Biochemist: The target is the pentacotripeptide-repeat region of a PRORP domain-containing protein from fabids.

Target sequence: MPCLIRFNKKMDNMKVHPDEITYNTLMQGYCREGKVEEARKLLDEMKRRGIKPDHISYNTIISGYSKRGDMKDAFRVRDEMMTTGFDPTILTYNALIQGLCKNREGEHAEELLKEMVSKGITPDDSTYLSIIEAMEKVDDLEENVDK

Starting minibinder: SDDAEEQWERYKAVFKNASLAKKVLKAVKKNSDDEDVIKEVIARILNLMDAAVDGEISEEELKEQLEKLKAEFEQ

In silico complex, binder last:
Amino acid sequence: MPCLIRFNKKMDNMKVHPDEITYNTLMQGYCREGKVEEARKLLDEMKRRGIKPDHISYNTIISGYSKRGDMKDAFRVRDEMMTTGFDPTILTYNALIQGLCKNREGEHAEELLKEMVSKGITPDDSTYLSIIEAMEKVDDLEENVDK
Amino acid sequence: SDDAEEQWERYKAVFKNASLAKKVLKAVKKNSDDEDVIKEVIARILNLMDAAVDGEISEEELKEQLEKLKAEFEQ
Repeated sequence: MPCLIRFNKKMDNMKVHPDEITYNTLMQGYCREGKVEEARKLLDEMKRRGIKPDHISYNTIISGYSKRGDMKDAFRVRDEMMTTGFDPTILTYNALIQGLCKNREGEHAEELLKEMVSKGITPDDSTYLSIIEAMEKVDDLEENVDK
Repeated sequence: SDDAEEQWERYKAVFKNASLAKKVLKAVKKNSDDEDVIKEVIARILNLMDAAVDGEISEEELKEQLEKLKAEFEQ
């Protein structure tokens, strides 16, 4: 309740500085509403204010783009994540694989799964659930027969 | 390691059969509104996939067990 009150406190703007938890919470909210571009603007604002994004920041935006099937932007944010010194995590791979599966890019999803394994990131139940959730796209991996 | 290729083949087999796992889940959700039943079936699917990745069951056995599980809810 104090965090919510602080955000609604219009008269005390100069004394309240959002921190990384605040930005991550707002980004997650925008992504749940499908407003990934607004969440992206918050990531940029976070950087502009000198608040360092973390794994949660990047994975939130990557997941947002992936859920919309906007894989070009999802991978671009993944590349930004890496450029700033954060290696992809299982959450990163799960989000990208899920998005690729939804987009009927099953071969690319398989390649990414192989990459995560080769890097020592072991697929687990969360990985399998992400794939299952996206499944109609994964049918294209081995037995995509359009008849 | 010497087993790296075998390990990848087991992950690949699980990935190839994820669409059948979704069909099982769809069948359960179509025939039950009970969240506890749905969670139990998800756990059974995940246990089968883990067993296949660990080499405890073959891909063929994975497919058979998923089909049996699907059939439990289609009748």

Structural biologist: All the structures here are predictions, and every change in binding is computed from them, not measured.

Biochemist: What happens with A4E and M49F in the binder?

Structural biologist: This variant is predicted to bind more tightly and becomes the template. Position 4, in helix 1, makes no lasting contact either way. In helix 2, F49 lies against the target's Y128 and I132, as methionine does. A rigid aromatic ring may fill that hydrophobic patch better, though the two substitutions are not separated.

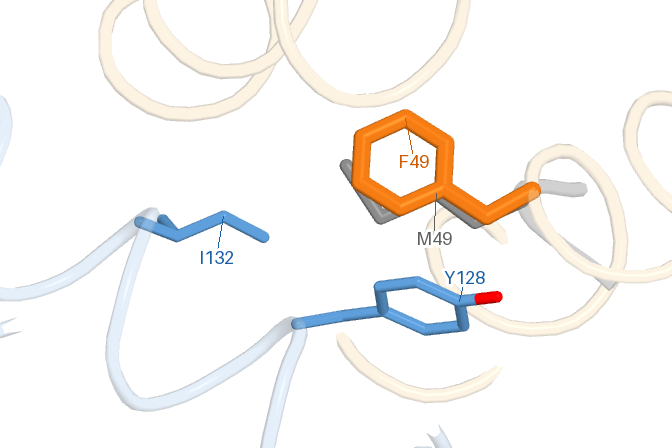
M49F beside the target's Y128 and I132, with the old side chain gray, the new one orange and target residues blue. Each close-up shows one of several predicted models, with close polar atoms joined by dashes; the text goes by what most predictions agree on, which may be fewer bonds.

Biochemist: And K12R, in helix 1?

Structural biologist: It is expected to help, so the template gains R12. Both residues rest against the target's E110 and form a salt bridge with it. Arginine's broad guanidinium group may simply pair better with the carboxylate.

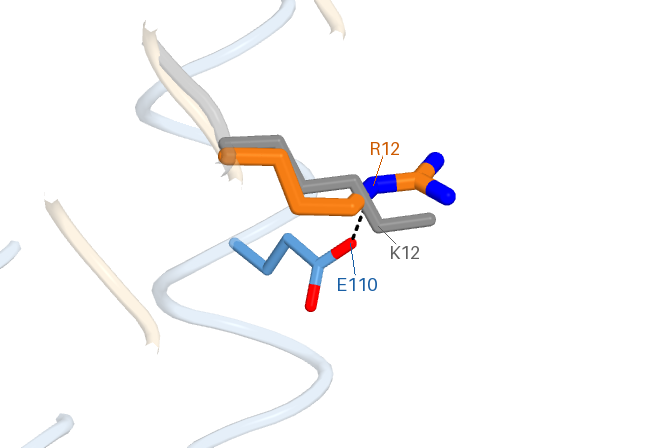
K12R with the target's E110.

Biochemist: How does A18I fare?

Structural biologist: It comes out far behind in the prediction. Alanine in helix 1 touches the target's M135, whereas isoleucine meets I131 and I132. The binder's K22 gains a salt bridge to D139, but its R12, F15 and L46 all lose packing contacts. I infer that the branched side chain crowds a close fit.

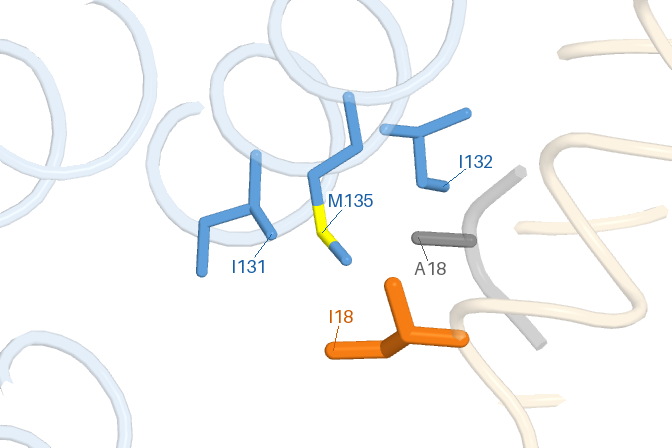
A18I with the target's I131, I132 and M135.

Biochemist: What about Y11I, A18S and V53K together?

Structural biologist: The calculation strongly disfavors them. In the template, Y11 lies against the target's V117 and P123, A18 meets M135, and V53 grazes Y128. The variant cannot be placed reliably on the target, so I can neither describe new contacts nor blame one substitution.

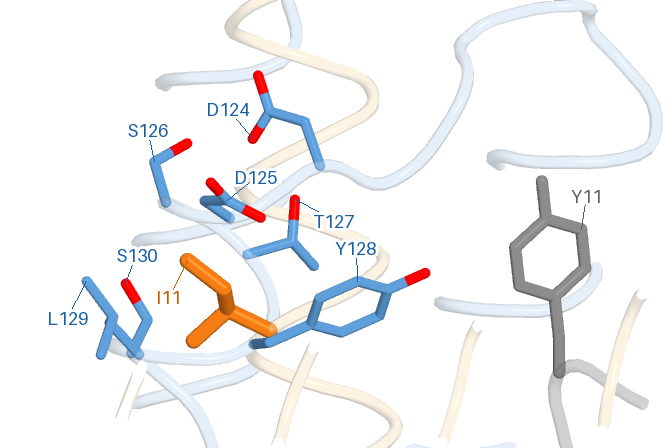
Y11I, with the variant laid onto the earlier pose, and target residues D124 through S130.

Biochemist: Does G55A matter?

Structural biologist: It is predicted to be tolerated, with no gain, so the template stands. This binder loop position makes no consistent target contact as either residue.

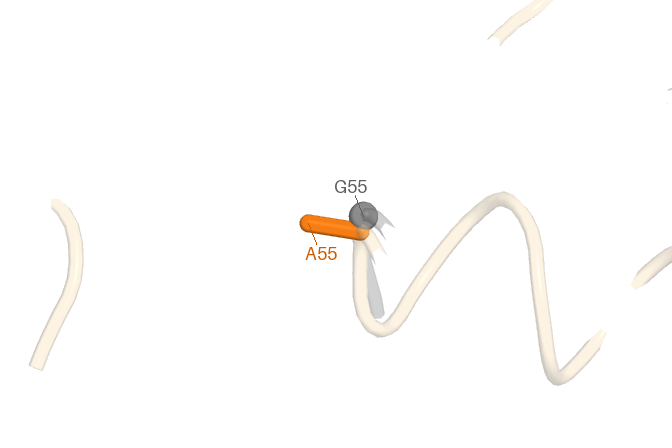
G55A, with no target residue near enough to draw.

Biochemist: What does K22L do?

Structural biologist: The prediction is weaker binding. From helix 1, both side chains contact the target's I132, M135 and E136, so the contacts alone don't explain it. Lysine may suit the spot because it offers a nonpolar stem and a positive tip near acidic residues.

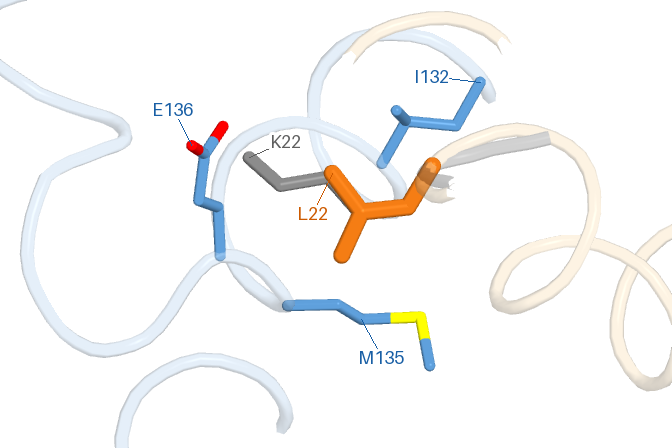
K22L, with the old binder laid onto the new pose, and the target's I132, M135 and E136.

Biochemist: And F49V with K63E?

Structural biologist: That pair is expected to hurt badly. Valine still reaches the target's Y128 but loses I132, while position 63, in helix 3, stays off the interface. The likelier cause is that valine is too short to span the patch, although the charge reversal could contribute.

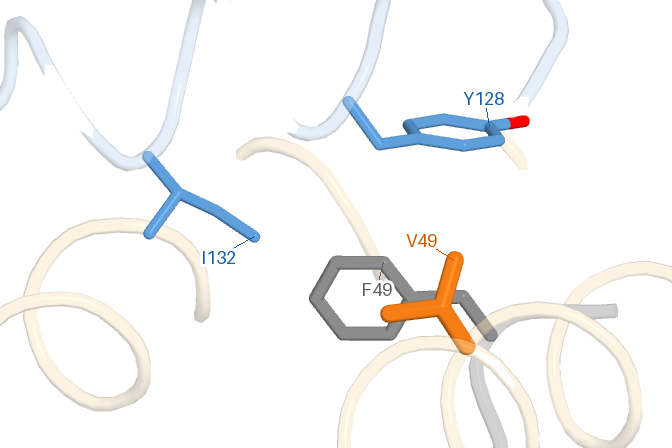
F49V with the target's Y128 and I132.

Biochemist: Next come E9Q, N47A and D50N.

Structural biologist: These are predicted to be advantageous, and all are carried into the template. Binder positions 9 and 47 have no persistent target contact before or after. In helix 2, D50 sits close to the target's D125, negative against negative, whereas N50 hydrogen-bonds to it. Trading repulsion for a hydrogen bond is a plausible explanation, but D50N is never tried alone.

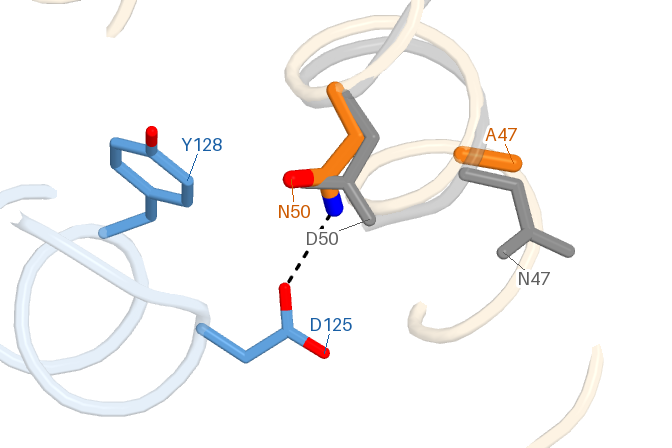
D50N and N47A with the target's D125 and Y128.

Biochemist: What about Y11V, A18Y and S19N, all in helix 1?

Structural biologist: This variant is predicted to bind much more weakly. V11 keeps the target's V117 and P123, Y18 touches I131 as well as M135, and N19 loses serine's faint contacts with M135 and D139. The binder shifts: its W8 gains V117 and its K29 pairs with E136, but its R12, F15 and A21 lose packing. Bulk at 18 is a suspect, given A18I, though the other substitutions may share the blame.

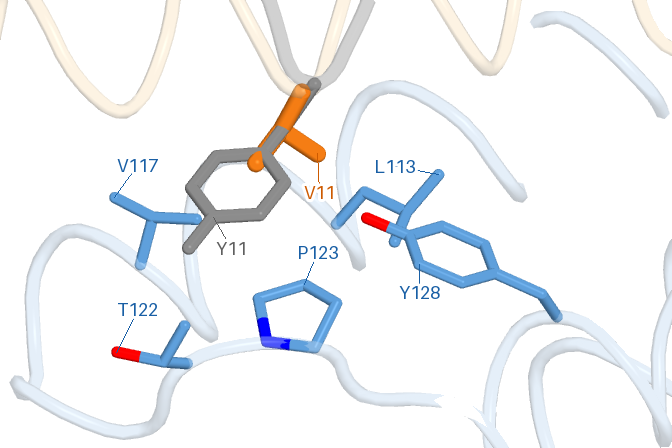
Y11V with the target's L113, V117, T122, P123 and Y128.

Biochemist: And S19P by itself?

Structural biologist: It comes out level in the prediction and is not kept. Proline sits more fully against the target's M135 than serine does. It often strains a helix, which might offset that contact.

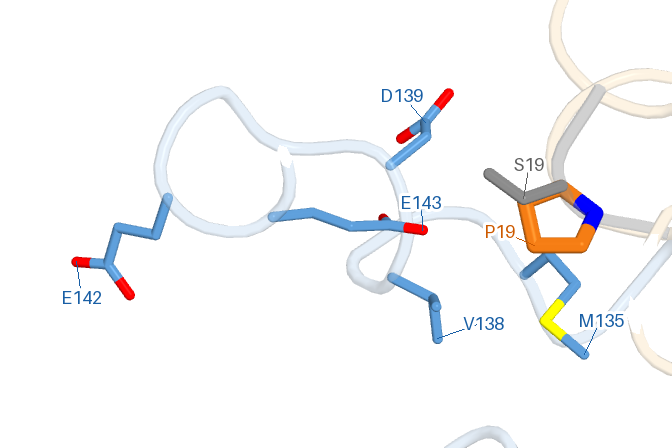
S19P with the target's M135, V138, D139, E142 and E143.

Biochemist: How is A21V received?

Structural biologist: It is predicted to be very damaging. This helix 1 position still contacts the target's I132, but the binder moves. Its L25 gains E136, while its K22 loses I132 and its L46 loses D125. There seems to be too little room for even two extra methyl groups.

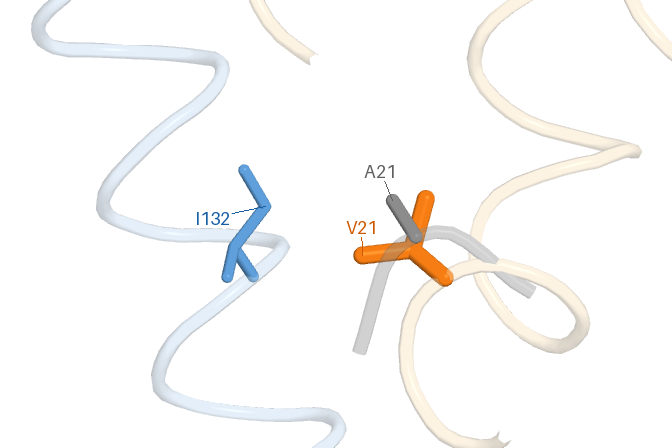
A21V with the target's I132.

Biochemist: What of E5Q?

Structural biologist: The calculation is indifferent, so E5 stays. Near the start of helix 1, it only brushes the target's K114, and glutamine gives up that apparently unimportant contact.

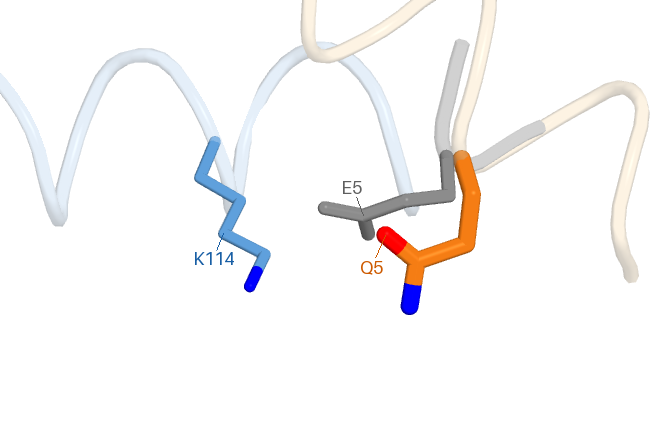
E5Q with the target's K114.

Biochemist: And F15Y?

Structural biologist: Predicted binding is essentially unchanged, and the template keeps phenylalanine. Either ring extends from helix 1 to nestle among the target's C101, A109, E110, L113 and I131. Tyrosine adds a hydrogen bond to the backbone of G106, perhaps just repaying the cost of taking its hydroxyl out of water.

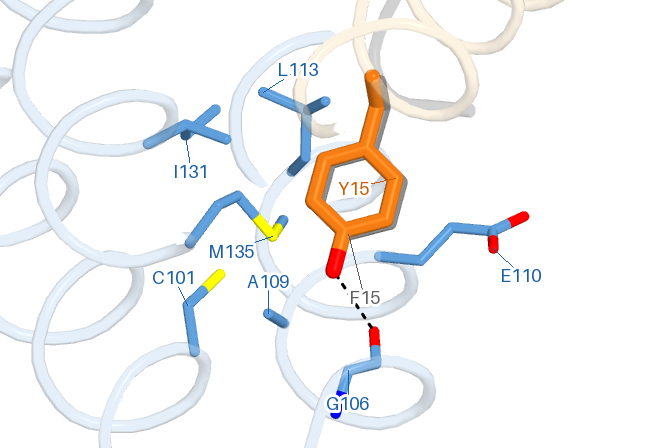
F15Y with the target's C101, G106, A109, E110, L113, I131 and M135.

Biochemist: What happens with A21M and I45V?

Structural biologist: Together they fall far behind in the prediction. M21 still touches the target's I132, while V45, in helix 2, loses isoleucine's slight contact with it. The binder's F49 also loses I132, although its K29 gains a salt bridge to E136. As with A21V, crowding at 21 would fit, but I45V may contribute.

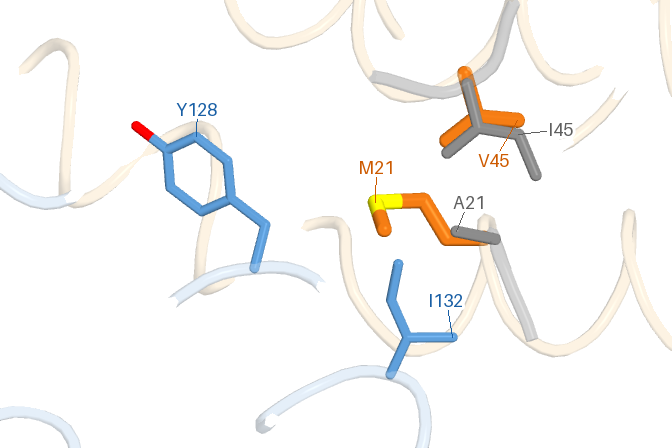
A21M and I45V with the target's Y128 and I132.

Biochemist: And K26R with F49Y?

Structural biologist: They are expected neither to help nor to hurt, and are left out. In helix 1, K26 forms salt bridges with the target's D140 and E143, whereas arginine merely skims E136. Y49 keeps Y128 and I132, and the binder's A18 gains I132. Either those salt bridges matter little or the other changes compensate.

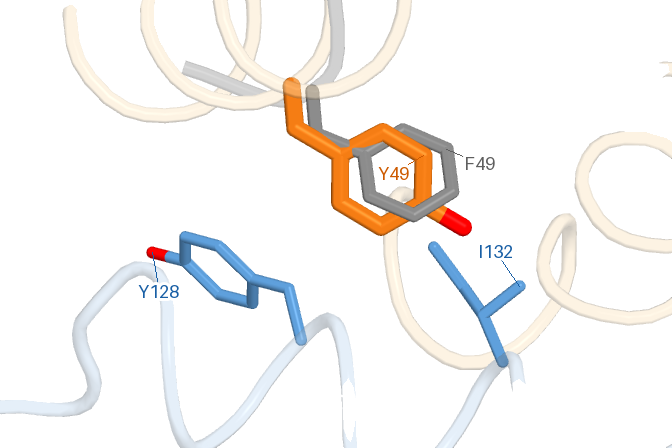
F49Y with the target's Y128 and I132.

Biochemist: Does A43S change anything?

Structural biologist: It is predicted to be neutral, so alanine remains. Neither side chain engages the target from this part of helix 2.

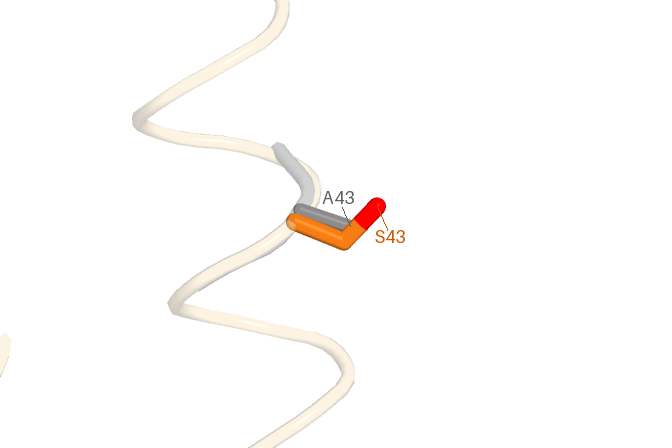
A43S, with no target residue within drawing range.

Biochemist: What about K22L combined with V53D?

Structural biologist: Much weaker binding is predicted. L22 retains the target's I132, M135 and E136 and adds D139. In helix 2, D53 presses against Y128 and hydrogen-bonds to it, where valine hardly reaches it. Yet the binder's A21 and F49 both lose I132. K22L alone costs less on an earlier template, which suggests that aspartate adds harm despite its hydrogen bond.

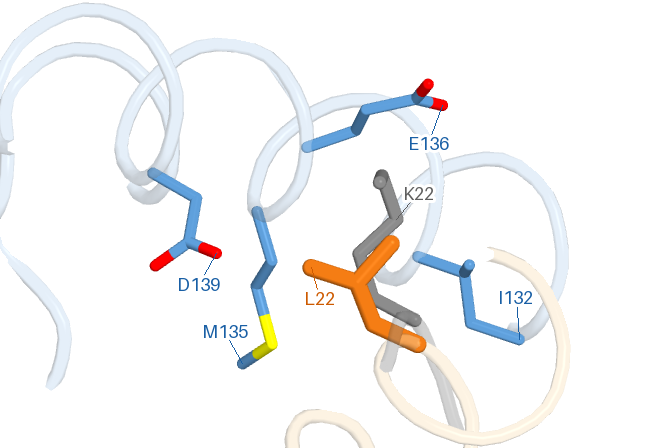
K22L with the target's I132, M135, E136 and D139.

Biochemist: And V53K alone?

Structural biologist: It is heavily disfavored by the calculation. Lysine makes fuller contact with the target's Y128, but the binder's L46 loses that residue and its K22 loses I132. New contacts from the binder's Y11 to T122 and K22 to D139 evidently don't compensate. Charge of either sign at 53 seems to disturb the neighboring hydrophobic packing.

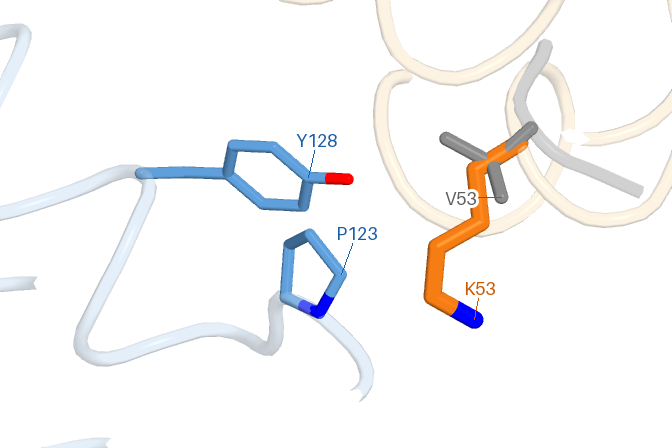
V53K with the target's P123 and Y128.

Biochemist: How about K23L?

Structural biologist: It is predicted to be tolerated without benefit, and the template stays. This helix 1 lysine only grazes the target's D139, and leucine makes no lasting contact.

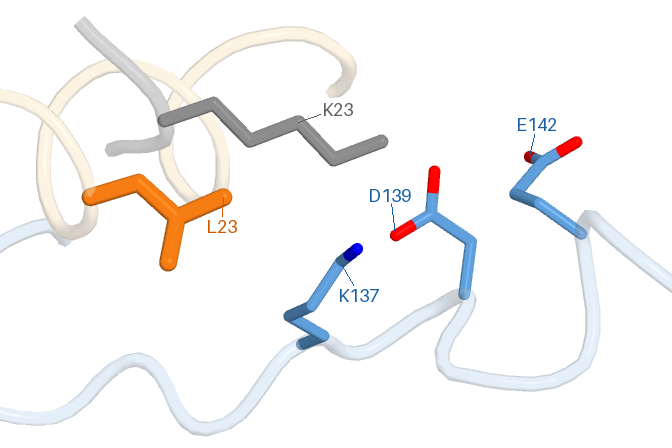
K23L with the target's K137, D139 and E142.

Biochemist: Which design is best overall?

Structural biologist: The template carrying A4E, E9Q, K12R, N47A, M49F and D50N. Its interface is confidently modelled, and it is predicted to bind much more tightly than the starting design.

Final sequence: SDDEEEQWQRYRAVFKNASLAKKVLKAVKKNSDDEDVIKEVIARILALFNAAVDGEISEEELKEQLEKLKAEFEQ

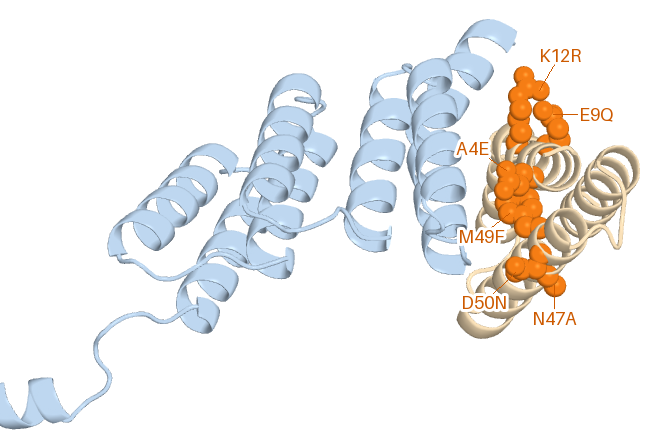
The final complex, with the target pale blue, the binder pale orange and side chains that differ from the start as orange spheres.

Biochemist: So what does this target want from a binder?

Structural biologist: The predictions favor a hydrophobic center with matched polar edges. On binder helix 1, W8 covers the target's E110, L113 and K114, Y11 covers V117 and P123, and V14 meets Y128, though none of these is varied alone. Position 15 takes phenylalanine or tyrosine beside the target's L113 and I131. On helix 2, L46 meets the target's D125, Y128 and L129, and an aromatic at 49 spans Y128 and I132.

At the edges, the calculation prefers arginine at binder position 12 for the target's E110, lysine over leucine at 22, and probably a neutral hydrogen-bond donor at 50 for D125. The binder's K26 pairs with D140 and E143 but may be replaceable.

Alanine is favored at 18 and 21, and valine at 53. The predictions argue against added bulk at those alanines, charge at 53 and probably a short side chain at 49. A new contact is no bargain if it loosens the packing around it.